Student: The target is a DUF736 domain-containing protein: MTELSNFIRFNEDGTLSGNIASIAYDIDVAGEPYTSTNKDAPVYRIFAKSPRGRRVELGGIWKKKNQNGGDYLSLSVSTGHGRLNANLGRYPGQDDEDLMAVIPWD

The starting nanobody, numbered sequentially along its chain, is: QVQLVESGGGMVQPGGSLRLSCAASGFTFSKRWMSWVRRAPGKGPEWVSTIFQSNAQPSYADSVKGRFTISRDNAKNTLYLQMNSLKPEDTALYYCATSRQFSNSRFDHWGQGTQVTVSS

The predicted pose of the binder on its target:
């Protein structure tokens, strides 16, 4: 369980938790729902702790539609080593539909 | 305890309208994905619509697009479904449901349902 990386878990209380990791960073993230009158705003805000423990907003998750009208979630966050843009998809080898993989764009 | 209580069902002629309500309690309503699911006689559940935050467009099954409108009032912990241009095929028990993330097939909690009957 603690060995998972590059995932988002949707918690029962409406928050989320997860991890983003690469050769340059390994960051545990948290998130909470966000509502706005701006249709371009994210549906979740994503946070992490700085090295000294400060809560830092990294970016968000958006609900988007593909060309066929299907819904998907995308993530965009600043890692401190560049911006990560990703889609959320099924986590390989897991049956938990509330556990999503962070799948970077090319 | 999570409670979801649907109301507003009834009998209506084809072409008519109904507005369903779902009163929610026992969880943080504003943080949850909320859906309507219906069950026609002798059939399994059919997802109808899902709503999350106001800055995301609601989702609808193709069979109801343009006729049904989902909405929510977070101050009143209430989910709504406005159903216009009703057809006999819309006859079903309509359930309010909640989930942790977008889903059209898996839901954490369900209400008891409210009956909608569309006939001459």

All structures and outcomes here are computed, and none comes from a binding measurement. What does F102P in the binder's CDR3 do?

Tutor: It is expected to make a stronger binder, which becomes the parent for further mutations. Phe102 lies against target Asp71, whereas proline meets Leu73, plausibly a better partner for a nonpolar ring. Binder Arg100 also gains a hydrogen bond to target Phe10's backbone.

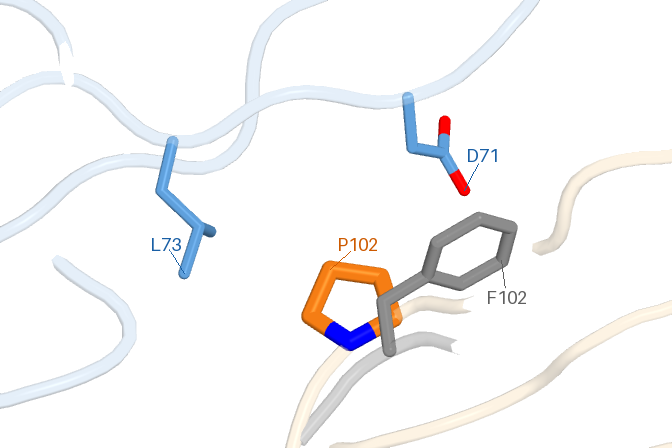
F102P with target Asp71 and Leu73, showing the old side chain in gray, the new in orange and target residues in blue. Each close-up shows one of several predicted models, with close polar atoms joined by dashes; the text goes by what most predictions agree on, which may be fewer bonds.

Student: And F52M in CDR2?

Tutor: A much weaker binder is expected. Phe52 rests against target Pro33, Val43 and Tyr44, while methionine keeps only Pro33. This patch seems to suit a broad ring.

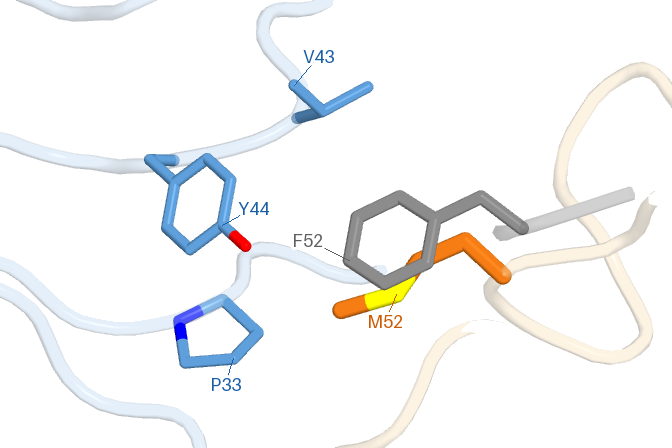
F52M with target Pro33, Val43 and Tyr44.

Student: What about K31M in CDR1?

Tutor: Predicted binding is about the same, so the parent stays. Methionine keeps lysine's contact with target Pro33 and adds Gly14, to no evident benefit.

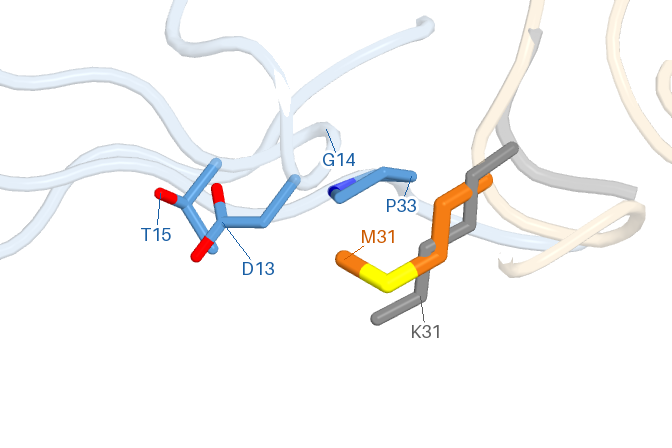
K31M with target Gly14 and Pro33.

Student: How does F52L fare?

Tutor: This candidate is expected to be a weaker binder. Leucine holds target Val43 but loses Pro33 and Tyr44, and binder Trp33 and Gln57 let go of target Lys63. Hydrophobicity alone apparently cannot replace the ring.

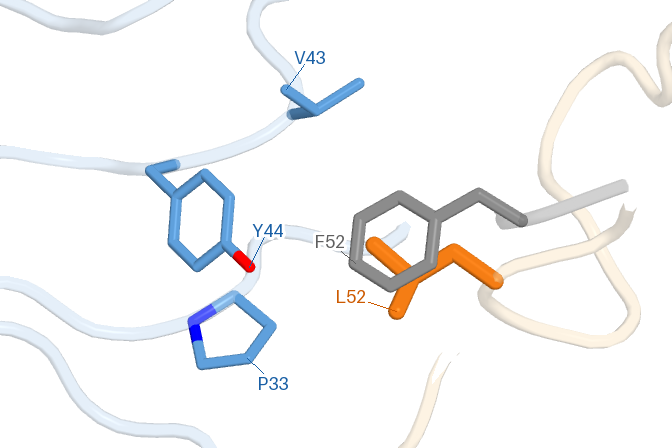
F52L with target Pro33, Val43 and Tyr44.

Student: What about K31Y with Q53S?

Tutor: The pair is expected to bind more strongly and is carried forward. Tyr31 covers target Gly14 as well as Pro33, while Ser53 in CDR2 touches target Thr35 without glutamine's hydrogen bond. This candidate alone cannot show which mutation helps.

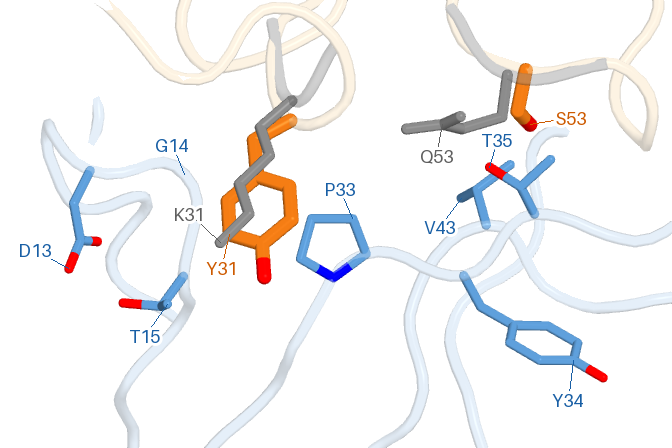
K31Y and Q53S with target Gly14, Pro33 and Thr35.

Student: And S54Q with R100A?

Tutor: Expect a far weaker binder. In the parent, Ser54 hydrogen-bonds to target Ser36's backbone, and Arg100 lies along target Phe10, Asn11 and Glu12, forming a salt bridge with Asp98. Alanine has neither that reach nor that charge, but the candidate cannot be placed reliably, so its contacts are unknown.

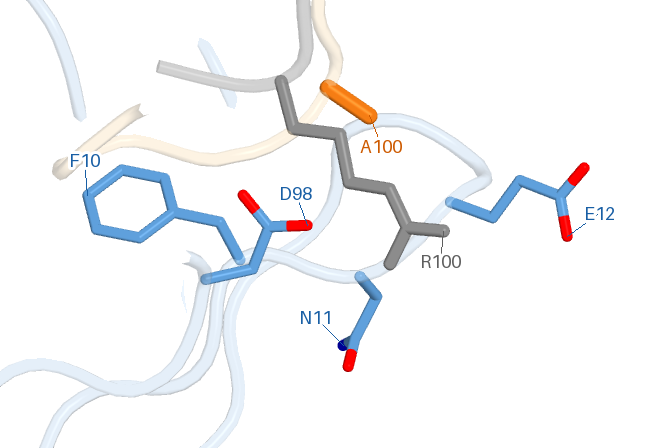
R100A laid onto the parent's pose, with target Phe10, Asn11, Glu12 and Asp98.

Student: What does Q101G do in CDR3?

Tutor: It gives a stronger predicted binder and the new parent. Glycine gives up hydrogen bonds to target Asp98 and the Glu97 backbone, and only grazes Phe10. However, binder Pro102 now reaches target Phe10 and Met100, so removing the side chain may let the loop settle against nonpolar surface.

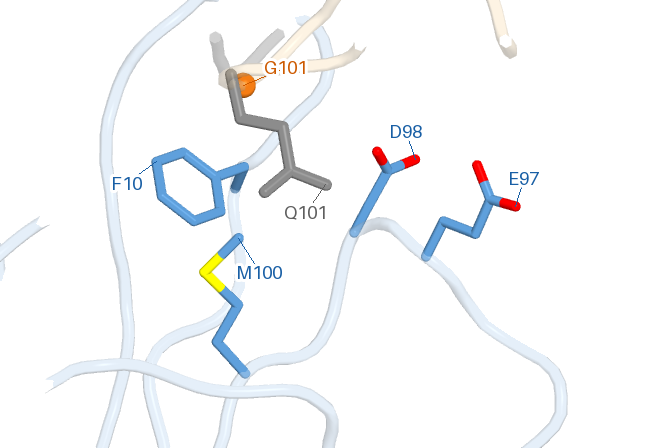
Q101G with target Phe10, Glu97, Asp98 and Met100.

Student: And S53Q, restoring glutamine?

Tutor: This is expected to be a stronger binder, and it is kept. Serine merely touches target Thr35, whereas the longer glutamine hydrogen-bonds to it and reaches Tyr34 and Val43. That suggests Tyr31 drove the earlier paired gain.

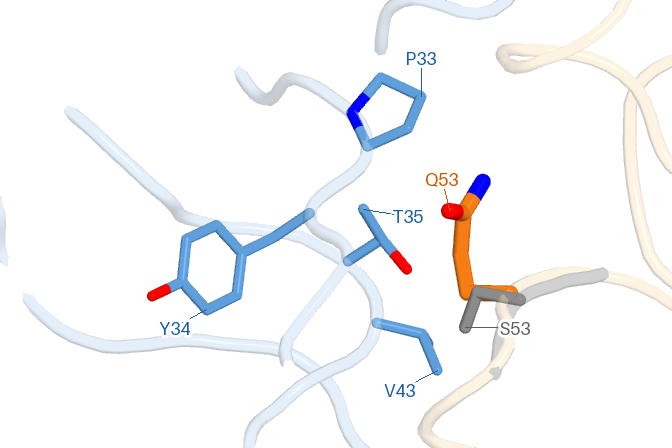
S53Q with target Tyr34, Thr35 and Val43.

Student: What about S103D in CDR3?

Tutor: Predicted binding is much weaker. Ser103 hydrogen-bonds to target Glu97, while aspartate puts a negative charge beside that acid, probably repelling it.

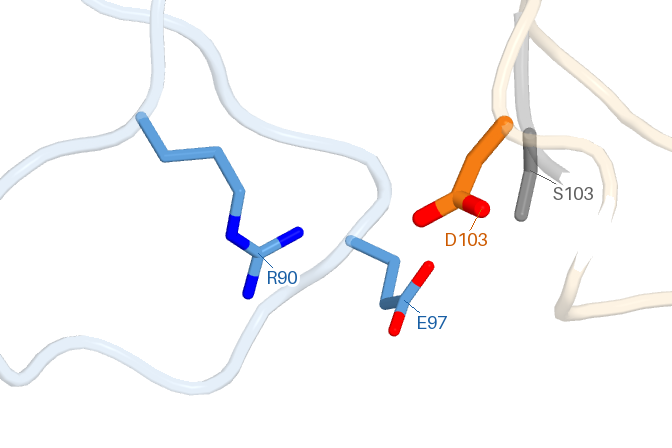
S103D with target Arg90 and Glu97.

Student: How does R32G in CDR1 fare?

Tutor: It is expected to be a far weaker binder. Arg32 hydrogen-bonds to target Glu12's backbone, while glycine makes no lasting contact. Binder Tyr31, Gln53 and Ser54 lose contacts too, perhaps because a looser loop disturbs its surroundings.

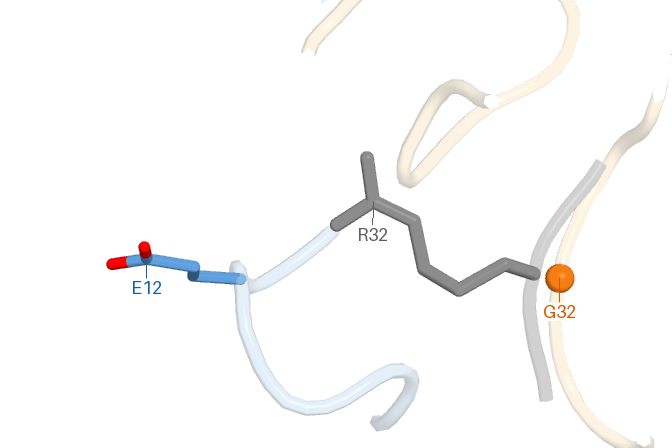
R32G with target Glu12.

Student: And Q57N with R100K?

Tutor: A much weaker binder is expected. Asn57 in CDR2 preserves the backbone hydrogen bond to target Lys63. Lys100 forms salt bridges with target Glu12 and Asp98 but loses Asn11, and binder Ser54 and Asn55 lose target Thr35. Arginine's shape may matter beyond its charge, though neither mutation is isolated.

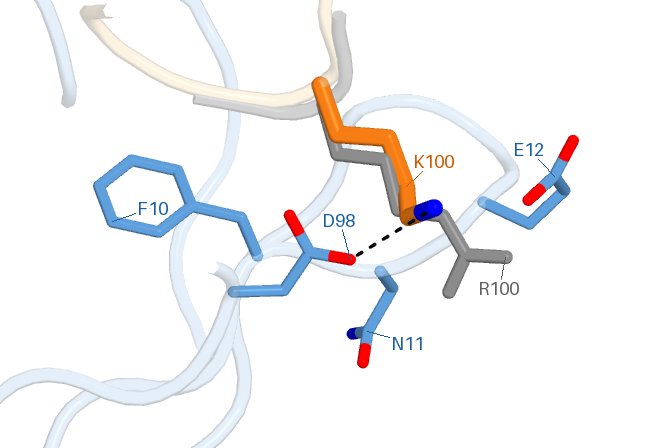
R100K with target Phe10, Asn11, Glu12 and Asp98.

Student: What does S54Q do alone?

Tutor: Expected binding is essentially unchanged, so serine stays. Glutamine loses the hydrogen bonds to target Thr35 and Lys39, while binder Asn55 picks up target Asn38, possibly compensating. Although the parent differs, this points to R100A as the harmful half of the earlier pair.

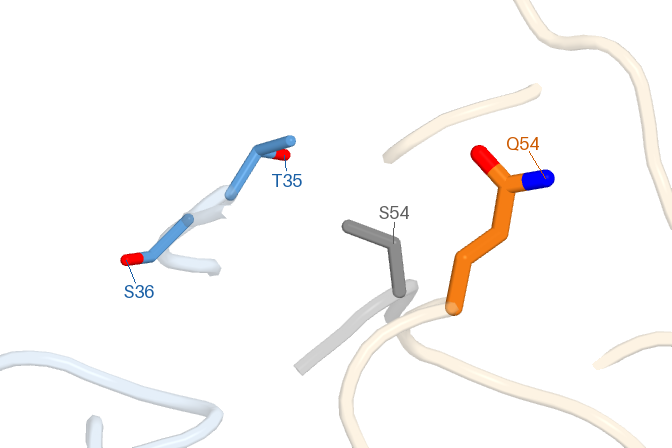
S54Q with target Thr35 and Ser36.

Student: What about Q53V with R100H?

Tutor: Together they make a far weaker predicted binder. Valine loses target Tyr34 and cannot hydrogen-bond to Thr35 through its side chain. Histidine keeps arginine's neighbors but trades the salt bridge with target Asp98 for a hydrogen bond. Either loss could matter.

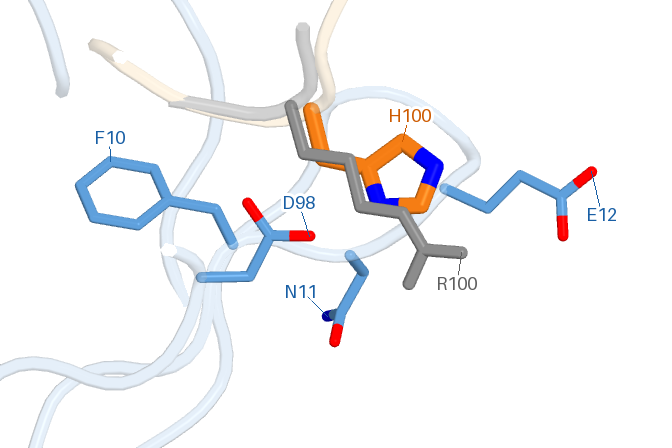
R100H with target Phe10, Asn11, Glu12 and Asp98.

Student: And Q53L with R100K?

Tutor: This candidate is also expected to bind much more weakly. Leucine touches target Pro33, Tyr34 and Val43 but abandons Thr35. Lys100 pairs with target Glu12 and Asp98, while binder Tyr31 loses target Gly14 and Thr15. Extra salt bridges apparently cannot make up for the altered fit.

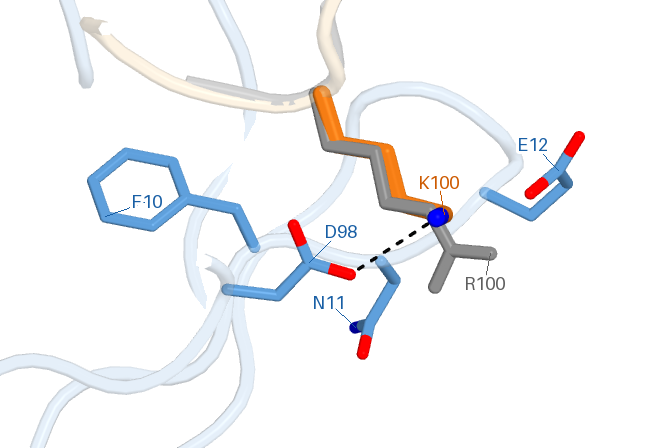
R100K with target Phe10, Asn11, Glu12 and Asp98.

Student: How do N55D and P58H fare in CDR2?

Tutor: Expect a much weaker binder. Asn55 hydrogen-bonds to the target backbone at Ser36, Ala41 and Pro42. Aspartate holds no stable contact, perhaps because it lacks the amide's donor group. Position 58 only brushes the target either way, but losing proline could also reshape the loop.

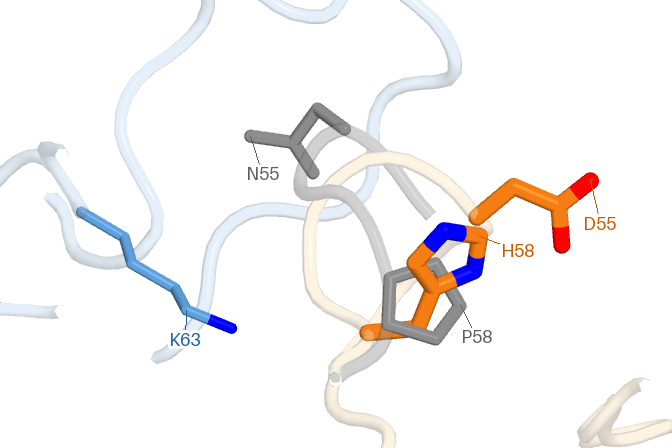
N55D and P58H with target Lys63, the parent laid onto the new pose.

Student: What about A56D with G101L?

Tutor: The prediction is a far weaker binder. Asp56 in CDR2 loses alanine's contact with target Lys63, despite their opposite charges. Leu101 gains packing against target Phe10, Asp98 and Met100, but binder Gln53 and Ser54 lose contacts. Either the charge or the bulk might shift the binder.

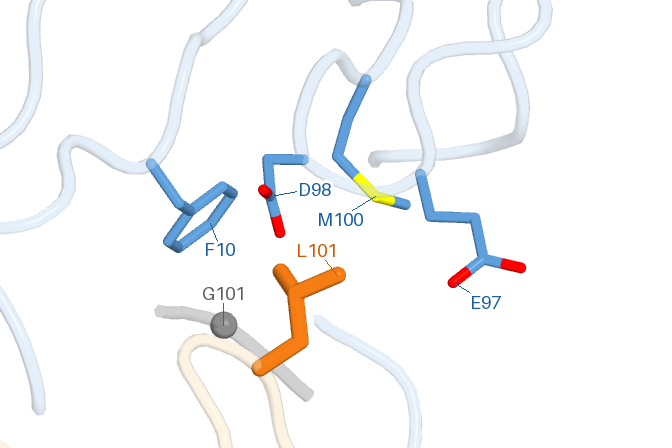
G101L with target Phe10, Asp98 and Met100.

Student: And R32H with R106Y?

Tutor: A weaker binder is expected. His32 keeps the bond to target Glu12's backbone and adds Asp13, while Tyr106 in CDR3 still touches target Glu97. Removing positive charges near this acidic surface may be the cost, especially as binder Asp108 now sits near target Asp98.

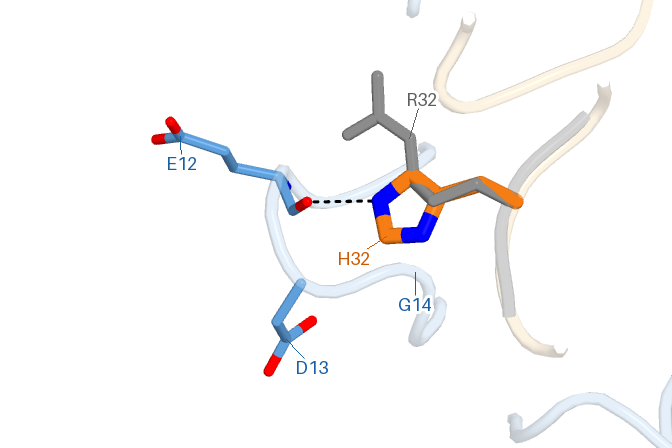
R32H with target Glu12, Asp13 and Gly14.

Student: Which candidate is best overall?

Tutor: The one carrying K31Y, Q101G and F102P, with Gln53 restored. It is expected to be a far stronger binder than the start, and its interface is modelled with confidence: QVQLVESGGGMVQPGGSLRLSCAASGFTFSYRWMSWVRRAPGKGPEWVSTIFQSNAQPSYADSVKGRFTISRDNAKNTLYLQMNSLKPEDTALYYCATSRGPSNSRFDHWGQGTQVTVSS

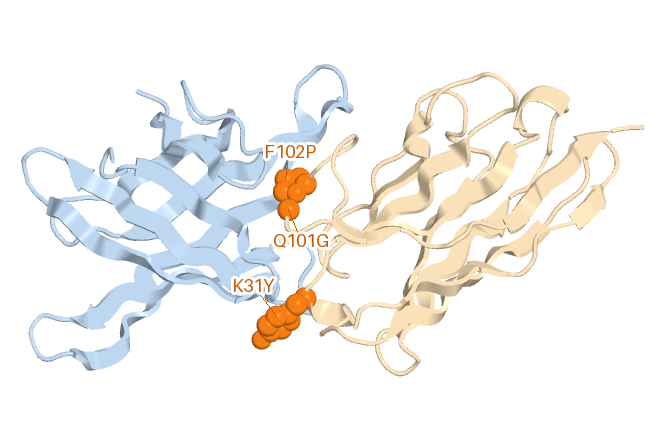
The final complex, with the target pale blue, the binder pale orange and side chains that differ from the start as orange spheres.

Student: What does this target want from a binder?

Tutor: The predictions favor aromatic rings around target Pro33: binder Phe52, which also covers target Val43 and Tyr44, and probably binder Tyr31. They favor amides at binder positions 53 and 55, bonding to target Thr35 and the nearby backbone, though the case for Asn55 rests on a paired mutation. Binder position 54 appears more tolerant.

In CDR3 they favor Gly101 and Pro102, which bring proline against target Phe10, Leu73 and Met100. Along the acidic surface, binder Arg32 holds target Glu12's backbone, binder Ser103 bonds to target Glu97, and binder Arg100 pairs with target Asp98.

They argue against methionine or leucine at 52, glycine at 32 and an acid at 103. Replacing Arg100 or adding acids at 55 or 56 also looks unfavorable, although those mutations appear only alongside others.